Interviewer: The target is a bacterial DUF5329 domain-containing protein: MLMILSFHTSCFAGTTEEIASLLLFVEQSGCTFIRNGKHYDAPEARKHIAKKYNYFKDRIHTAEEFIHYSATKSTMSGQPYRVVCNGEGMTSSDWLLAELDKVRTTILEEDHETPDNNTDD

The starting nanobody, numbered sequentially along its chain, is: QVQLVESGGGLVQAGGSLRLSCAASGSDFVYIKMGWYRQAPGKQRELVAAIDFDGNIKYADSVKGRFTISRDNAKNTVYLQMNSLKPGDTAVYYCNLQTLTPRGDGDYWGQGTQVTVSS

The predicted pose of the binder on its target:
Amino acid sequence: MLMILSFHTSCFAGTTEEIASLLLFVEQSGCTFIRNGKHYDAPEARKHIAKKYNYFKDRIHTAEEFIHYSATKSTMSGQPYRVVCNGEGMTSSDWLLAELDKVRTTILEEDHETPDNNTDD
Amino acid sequence: QVQLVESGGGLVQAGGSLRLSCAASGSDFVYIKMGWYRQAPGKQRELVAAIDFDGNIKYADSVKGRFTISRDNAKNTVYLQMNSLKPGDTAVYYCNLQTLTPRGDGDYWGQGTQVTVSS
Repeated sequence: MLMILSFHTSCFAGTTEEIASLLLFVEQSGCTFIRNGKHYDAPEARKHIAKKYNYFKDRIHTAEEFIHYSATKSTMSGQPYRVVCNGEGMTSSDWLLAELDKVRTTILEEDHETPDNNTDD
Repeated sequence: QVQLVESGGGLVQAGGSLRLSCAASGSDFVYIKMGWYRQAPGKQRELVAAIDFDGNIKYADSVKGRFTISRDNAKNTVYLQMNSLKPGDTAVYYCNLQTLTPRGDGDYWGQGTQVTVSS
């Protein structure tokens, strides 16, 4: 019973992986990113988000905080960042939160895919 | 808790210069953006100049080429050098600081300093 203490609370490692997954998602999206009315490609957007992440890193403890502080709005203008994928636009915040939910669903399914056989005892 | 201390305002003749400074004090915040806004009687407050954590600078069109914003990171202080002053620059100038704190985003304003440009 020790416990697994489990370090399933090592969700801290899960946060790092979640953030890495979001950065990769941005980079590989092929979408257009809009900041202060200017258009950027996905690698440029990833680089910019990573730069803000590195600056705010000591205050970022969850993937939601990463999105809020690094990928949500311009520090100069306060304008929300936007993304356009296949002609459909939305805020970068909503777009990344949706992906975070998908990432978490996949991780939880992997953790909960214990064989049903183990619970039939 | 963040406090802003402004200085440098006053009365000056047209064509003259003034230098404003705004020092931020306090603990446990991350600087995001700092700058100057001004408000003349009967007008809305407007951005004059701002500098963010990454060194990006923005000026109002009306002051470009005449005003220069700079920051001393070691002192958490922003300066506004105002040259070639015109009567239309007469206003109360407010320092603004945007921060990230443990409680979330912070938005702090100085008390304002009067700049009066006489003809």

Designer: Every structure and binding outcome here is computed, not measured.

Interviewer: Imagine the binder with Asp28→Tyr and Ile51→Val. How does its affinity compare?

Designer: It is predicted to be much lower, with no reliable pose. Asp28 in CDR1 forms a salt bridge with target Arg59, which tyrosine cannot replace, while Ile51 in CDR2 only grazes target Met76. The lost charge may matter, but neither mutation is isolated.

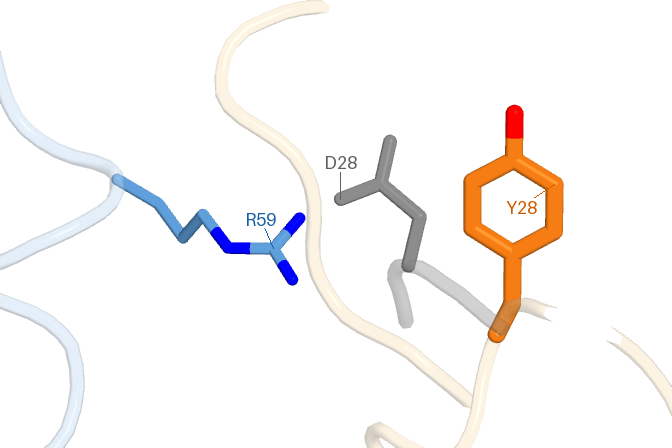
Asp28→Tyr beside target Arg59, with old side chains gray, new ones orange and target residues blue. Dashes in these pictures mark polar contacts in a single prediction; the text follows the consensus of the predictions, so the two can differ.

Interviewer: If I skip Tyr31→Pro with Lys58→Glu, do I miss a better binder?

Designer: No, predicted binding falls sharply and the placement becomes uncertain. Tyr31's backbone hydrogen-bonds to target Tyr55, and Lys58 rests against target Met76. Proline restricts the backbone and glutamate reverses a charge, so either could be responsible.

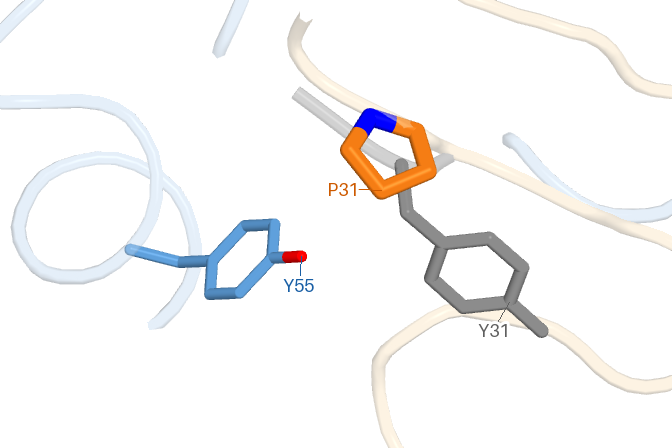
Tyr31→Pro near target Tyr55.

Interviewer: What do you expect from Gln98→Ser and Thr101→Asp?

Designer: Stronger predicted binding, and this becomes the working design. In CDR3, position 98 has no lasting contact either way, and 101 still only brushes target Arg59. However, binder Leu100 gains a backbone hydrogen bond to that arginine. The pair may settle the loop, perhaps helped by a negative charge nearby.

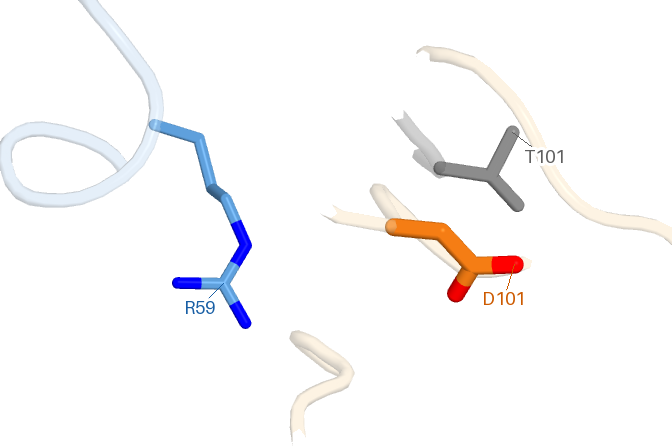
Thr101→Asp near target Arg59.

Interviewer: How does a version with Phe29→Gly and Lys33→Val compare?

Designer: Its modelled affinity is far lower, and it finds no convincing position. In CDR1, Phe29 lightly touches target Arg59 and Lys33 lies against target Met76. Glycine could loosen the loop and valine shortens the reach, but this trial cannot separate them.

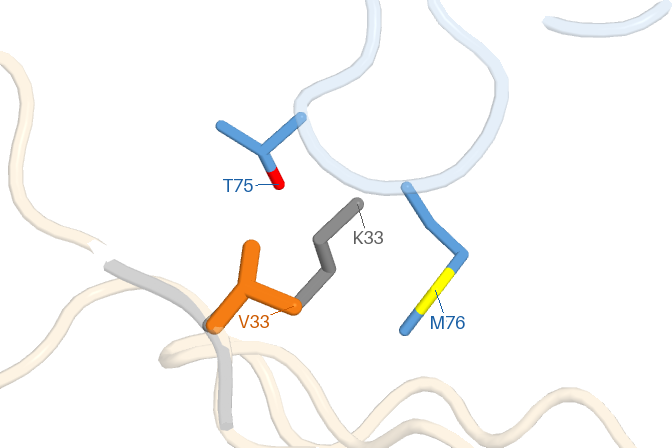
Lys33→Val near target Thr75 and Met76.

Interviewer: Is Val30→Lys with Lys33→Val and Pro102→Leu worth keeping?

Designer: Yes, it is predicted to bind better, and all three enter the working design. The pose shifts. Val30 touched target Tyr55, Phe56 and Arg59, whereas Lys30 keeps only Tyr55. Val33 maintains the contact with target Met76, and position 102 leaves Arg59 to skim target Thr75 and Met76.

Binder Ile32 gains target Lys52 and Tyr55, and binder Phe53 gains target His48. That packing may outweigh losing binder Asp28's bonds to Arg59 and binder Tyr31's to Tyr55, though no single mutation can take credit.

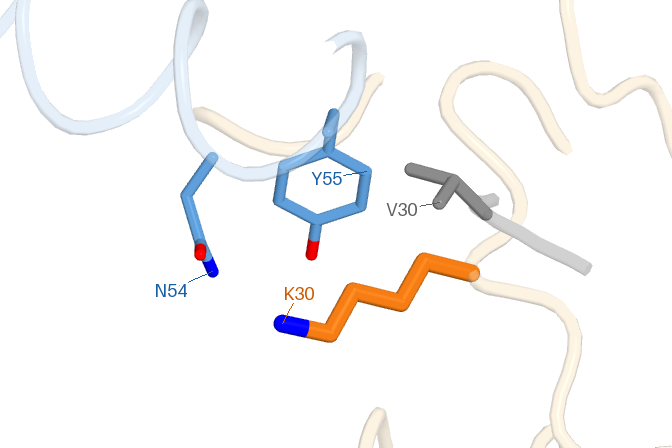
Val30→Lys near target Asn54 and Tyr55.

Interviewer: What might Asn56→His and Leu100→Ile do?

Designer: Probably weaken binding greatly, and no dependable pose emerges. Asn56 in CDR2 is at the fringe of target Met76, while Leu100 leans on target Arg59. Isoleucine branches closer to the backbone and may fit poorly, but the larger histidine could also interfere.

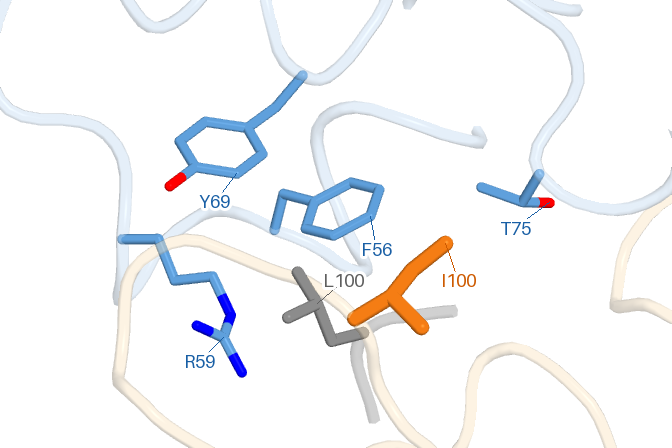
Leu100→Ile near target Phe56, Arg59, Tyr69 and Thr75.

Interviewer: Suppose the working design takes Lys30→Pro, Ile57→Thr and Leu100→Met. Where does affinity go?

Designer: Far down in the prediction, with the arrangement unresolved. Lys30 lies along target Tyr55, Ile57 grazes target Met76, and Leu100 meets target Arg59. Proline may distort CDR1, and methionine, though hydrophobic, lacks leucine's shape. Their individual effects are unknown.

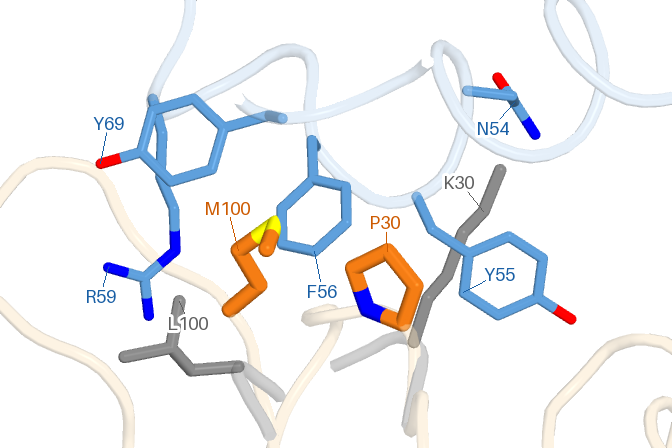
Leu100→Met and Lys30→Pro near target Asn54, Tyr55, Phe56, Arg59 and Tyr69.

Interviewer: Would dropping Ile51→Leu with Asp52→Ser and Phe53→Tyr cost me anything?

Designer: No, expected binding is much weaker. The pose moves, with Leu51 out of steady contact and Ser52 still against target Met76. Phe53 packed against target His48, Lys51, Lys52 and Tyr55, with a backbone hydrogen bond to Lys51. Tyr53 keeps Lys52 and Tyr55 and adds target Thr75, but loses the rest.

Binder Ile32 and Asp54 also lose helix contacts. The salt bridge from binder Asp28 to target Arg59 returns, apparently without compensating.

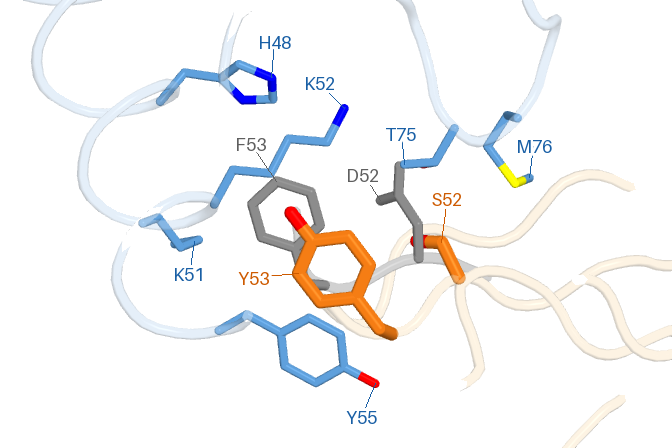
Phe53→Tyr and Asp52→Ser near target His48, Lys51, Lys52, Tyr55, Thr75 and Met76.

Interviewer: What effect, if any, does Lys58→Asp have alone?

Designer: A large predicted loss, without a credible pose. Lys58 now only grazes target Met76, so contacts hardly explain it. Glutamate here also featured in a loss, suggesting that negative charge is unwelcome or that lysine supports the binder's structure.

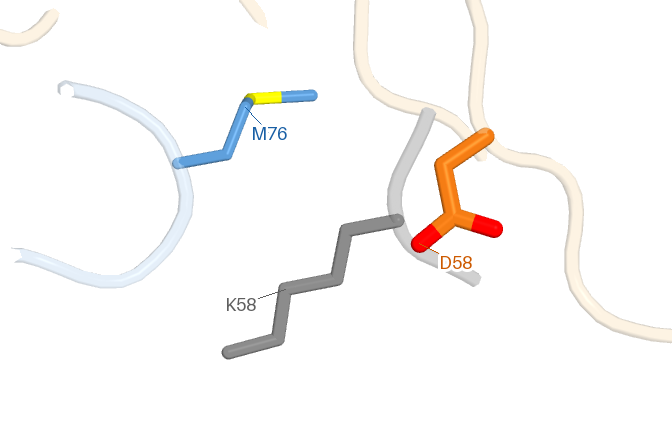
Lys58→Asp near target Met76.

Interviewer: Picture a binder differing only by Phe29→Gly. How does it compare?

Designer: Its computed affinity is far lower and its placement unclear. Phe29 has no persistent target contact, so I infer that its ring holds CDR1 in shape. That could also explain the earlier loss alongside Lys33→Val.

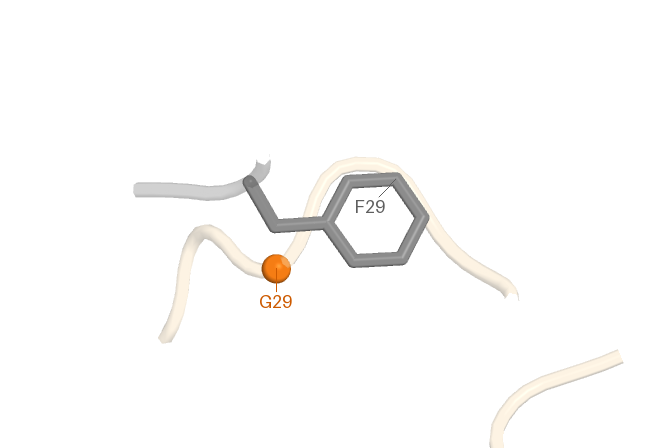
Close-up of Phe29→Gly.

Interviewer: Should Asp52→Ala with Leu100→Gln stay on my panel?

Designer: No, modelled binding declines steeply as the pose shifts. Asp52 sat against target Met76, but alanine just brushes it and Thr75. Position 100 leaves target Arg59, and glutamine instead hydrogen-bonds with target Lys52, His68 and Ser74 and rests on Lys73.

Meanwhile, binder Phe53 loses target His48 and its bond to target Lys51, and binder Ile32 loses target Tyr55. The new polar contacts seem a poor exchange, even with binder Asp28 bridging to Arg59 again.

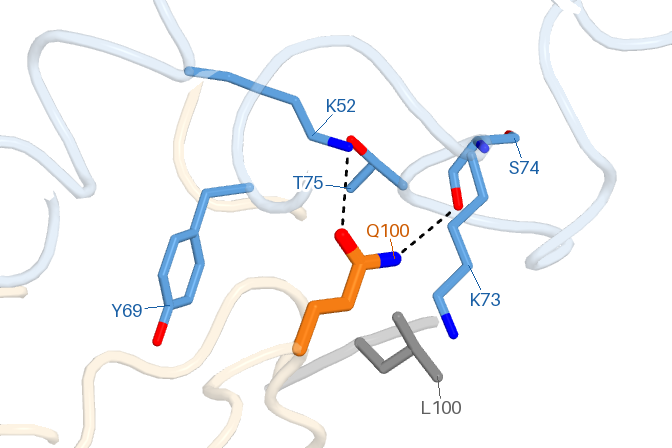
Leu100→Gln near target Lys52, Tyr69, Lys73, Ser74 and Thr75.

Interviewer: What would you expect of Ile32→Leu and Asp52→Asn?

Designer: Much weaker predicted binding, with no settled pose. Ile32 nestles among target Lys52, Tyr55, Phe56 and Thr75, and binder Asp52 meets target Met76. Both swaps look conservative, but one alters branching in a snug site and the other removes a charge. Either might matter.

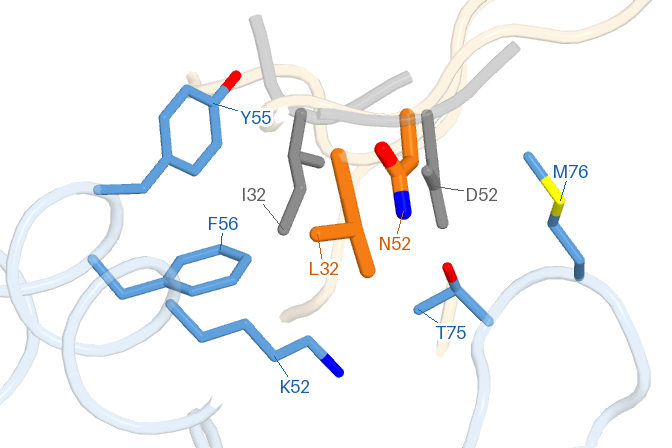
Ile32→Leu and Asp52→Asn near target Lys52, Tyr55, Phe56, Thr75 and Met76.

Interviewer: If Tyr31→Pro is the only difference, how does affinity compare?

Designer: It is predicted to be higher, so proline joins the working design. Both residues only skim target Tyr55, so contacts do not explain the gain. Proline may stiffen CDR1 in a useful shape. Its earlier loss came with Lys58→Glu, and while Tyr31 still made a backbone hydrogen bond, so partner or context could account for the difference.

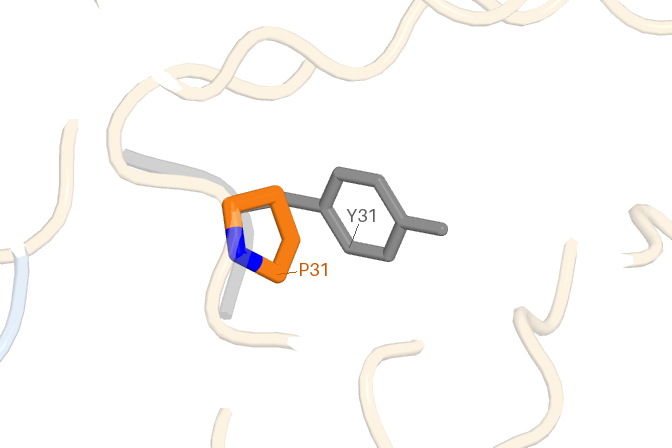
Close-up of Tyr31→Pro.

Interviewer: Do I miss anything by leaving out Lys30→Pro with Leu102→Pro?

Designer: No, computed binding drops heavily and the pose is in doubt. Lys30 lies against target Tyr55, and Leu102 now shares a backbone hydrogen bond with target Thr75. Proline has no amide hydrogen to donate, which might break that link, and consecutive prolines at 30 and 31 could strain CDR1.

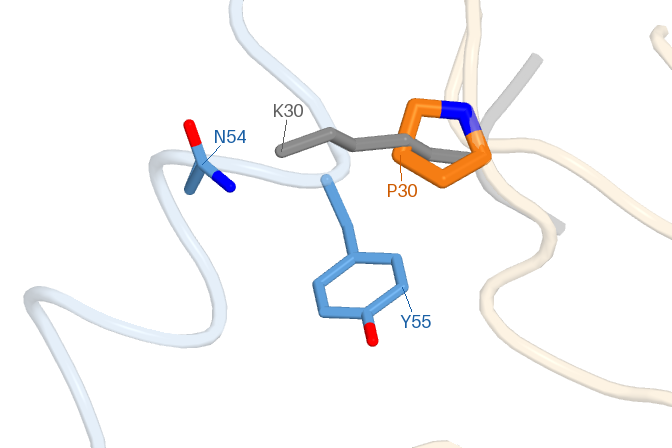
Lys30→Pro near target Asn54 and Tyr55.

Interviewer: What might Ala50→Trp, Asp54→Trp and Leu100→Tyr do to binding?

Designer: Probably weaken it severely, with no trustworthy pose. Ala50 sits against target Met76, and Leu100 against target Arg59 and Tyr69. Binder Asp54 touches target His48 and forms salt bridges with target Arg35 and Lys51. Tryptophan cannot make those bridges, and the large rings may crowd the interface.

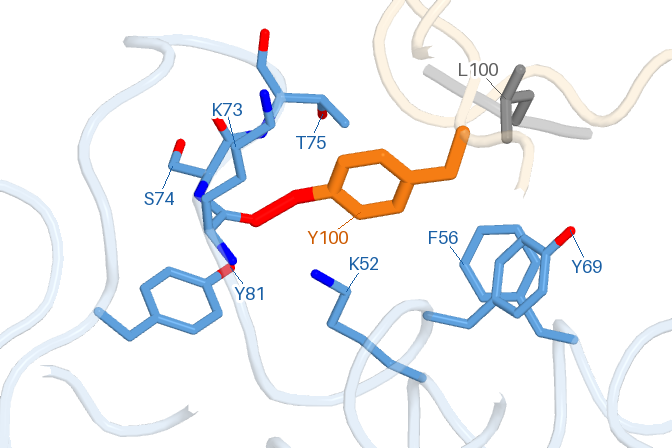
Leu100→Tyr near target Lys52, Phe56, Tyr69, Lys73, Ser74, Thr75 and Tyr81.

Interviewer: Imagine Lys30→Met, Ile32→Tyr and Asp52→Ala together. How does that compare?

Designer: Predicted affinity is far lower, and the binder has no clear placement. Methionine drops the charge beside target Tyr55, and alanine offers target Met76 less surface. Tyrosine may not fit Ile32's niche among target Lys52, Tyr55, Phe56 and Thr75, though the blame cannot be divided.

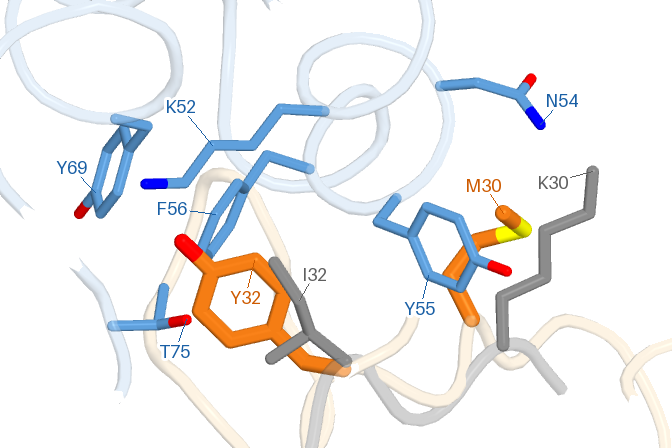
Ile32→Tyr and Lys30→Met near target Lys52, Asn54, Tyr55, Phe56, Tyr69 and Thr75.

Interviewer: Which design comes out best overall?

Designer: The one carrying Val30→Lys, Tyr31→Pro, Lys33→Val, Gln98→Ser, Thr101→Asp and Pro102→Leu. It is predicted to bind far better than the start, with moderate confidence in its interface: QVQLVESGGGLVQAGGSLRLSCAASGSDFKPIVMGWYRQAPGKQRELVAAIDFDGNIKYADSVKGRFTISRDNAKNTVYLQMNSLKPGDTAVYYCNLSTLDLRGDGDYWGQGTQVTVSS

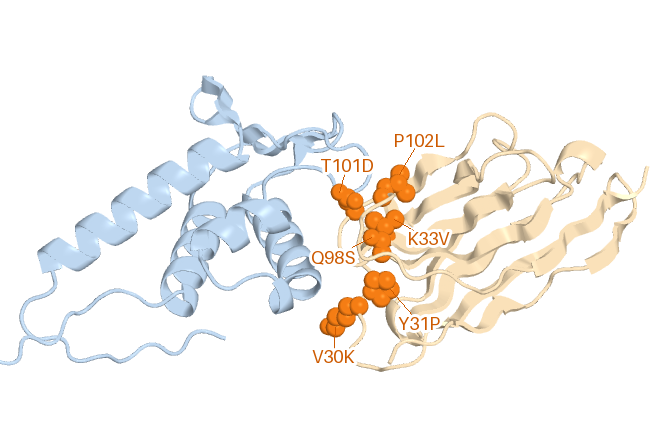
The final complex, with target pale blue, binder pale orange and changed side chains as orange spheres.

Interviewer: What does this target want from a binder?

Designer: The predictions favor hydrophobic Ile32 and Phe53 against the target's helical face around Lys52 and Tyr55, with Lys30 alongside. Acidic Asp54 pairs with target Arg35 and Lys51. Compact Val33, Ala50 and Asp52 meet target Met76. In CDR3, Thr99 hydrogen-bonds to target Arg59, Leu100 packs against Arg59 and Tyr69, and Asp101 and Leu102's backbone engage target Thr75.

Single mutations support keeping the binder's Phe29, Pro31 and Lys58, despite their sparse contacts. The predictions argue against glycine at 29 and acids at 58. More tentatively, since these came in combinations, they disfavor proline at 30, bulky rings at 50 and 54, and replacing the binder's Ile32, Asp52, Phe53 or Leu100.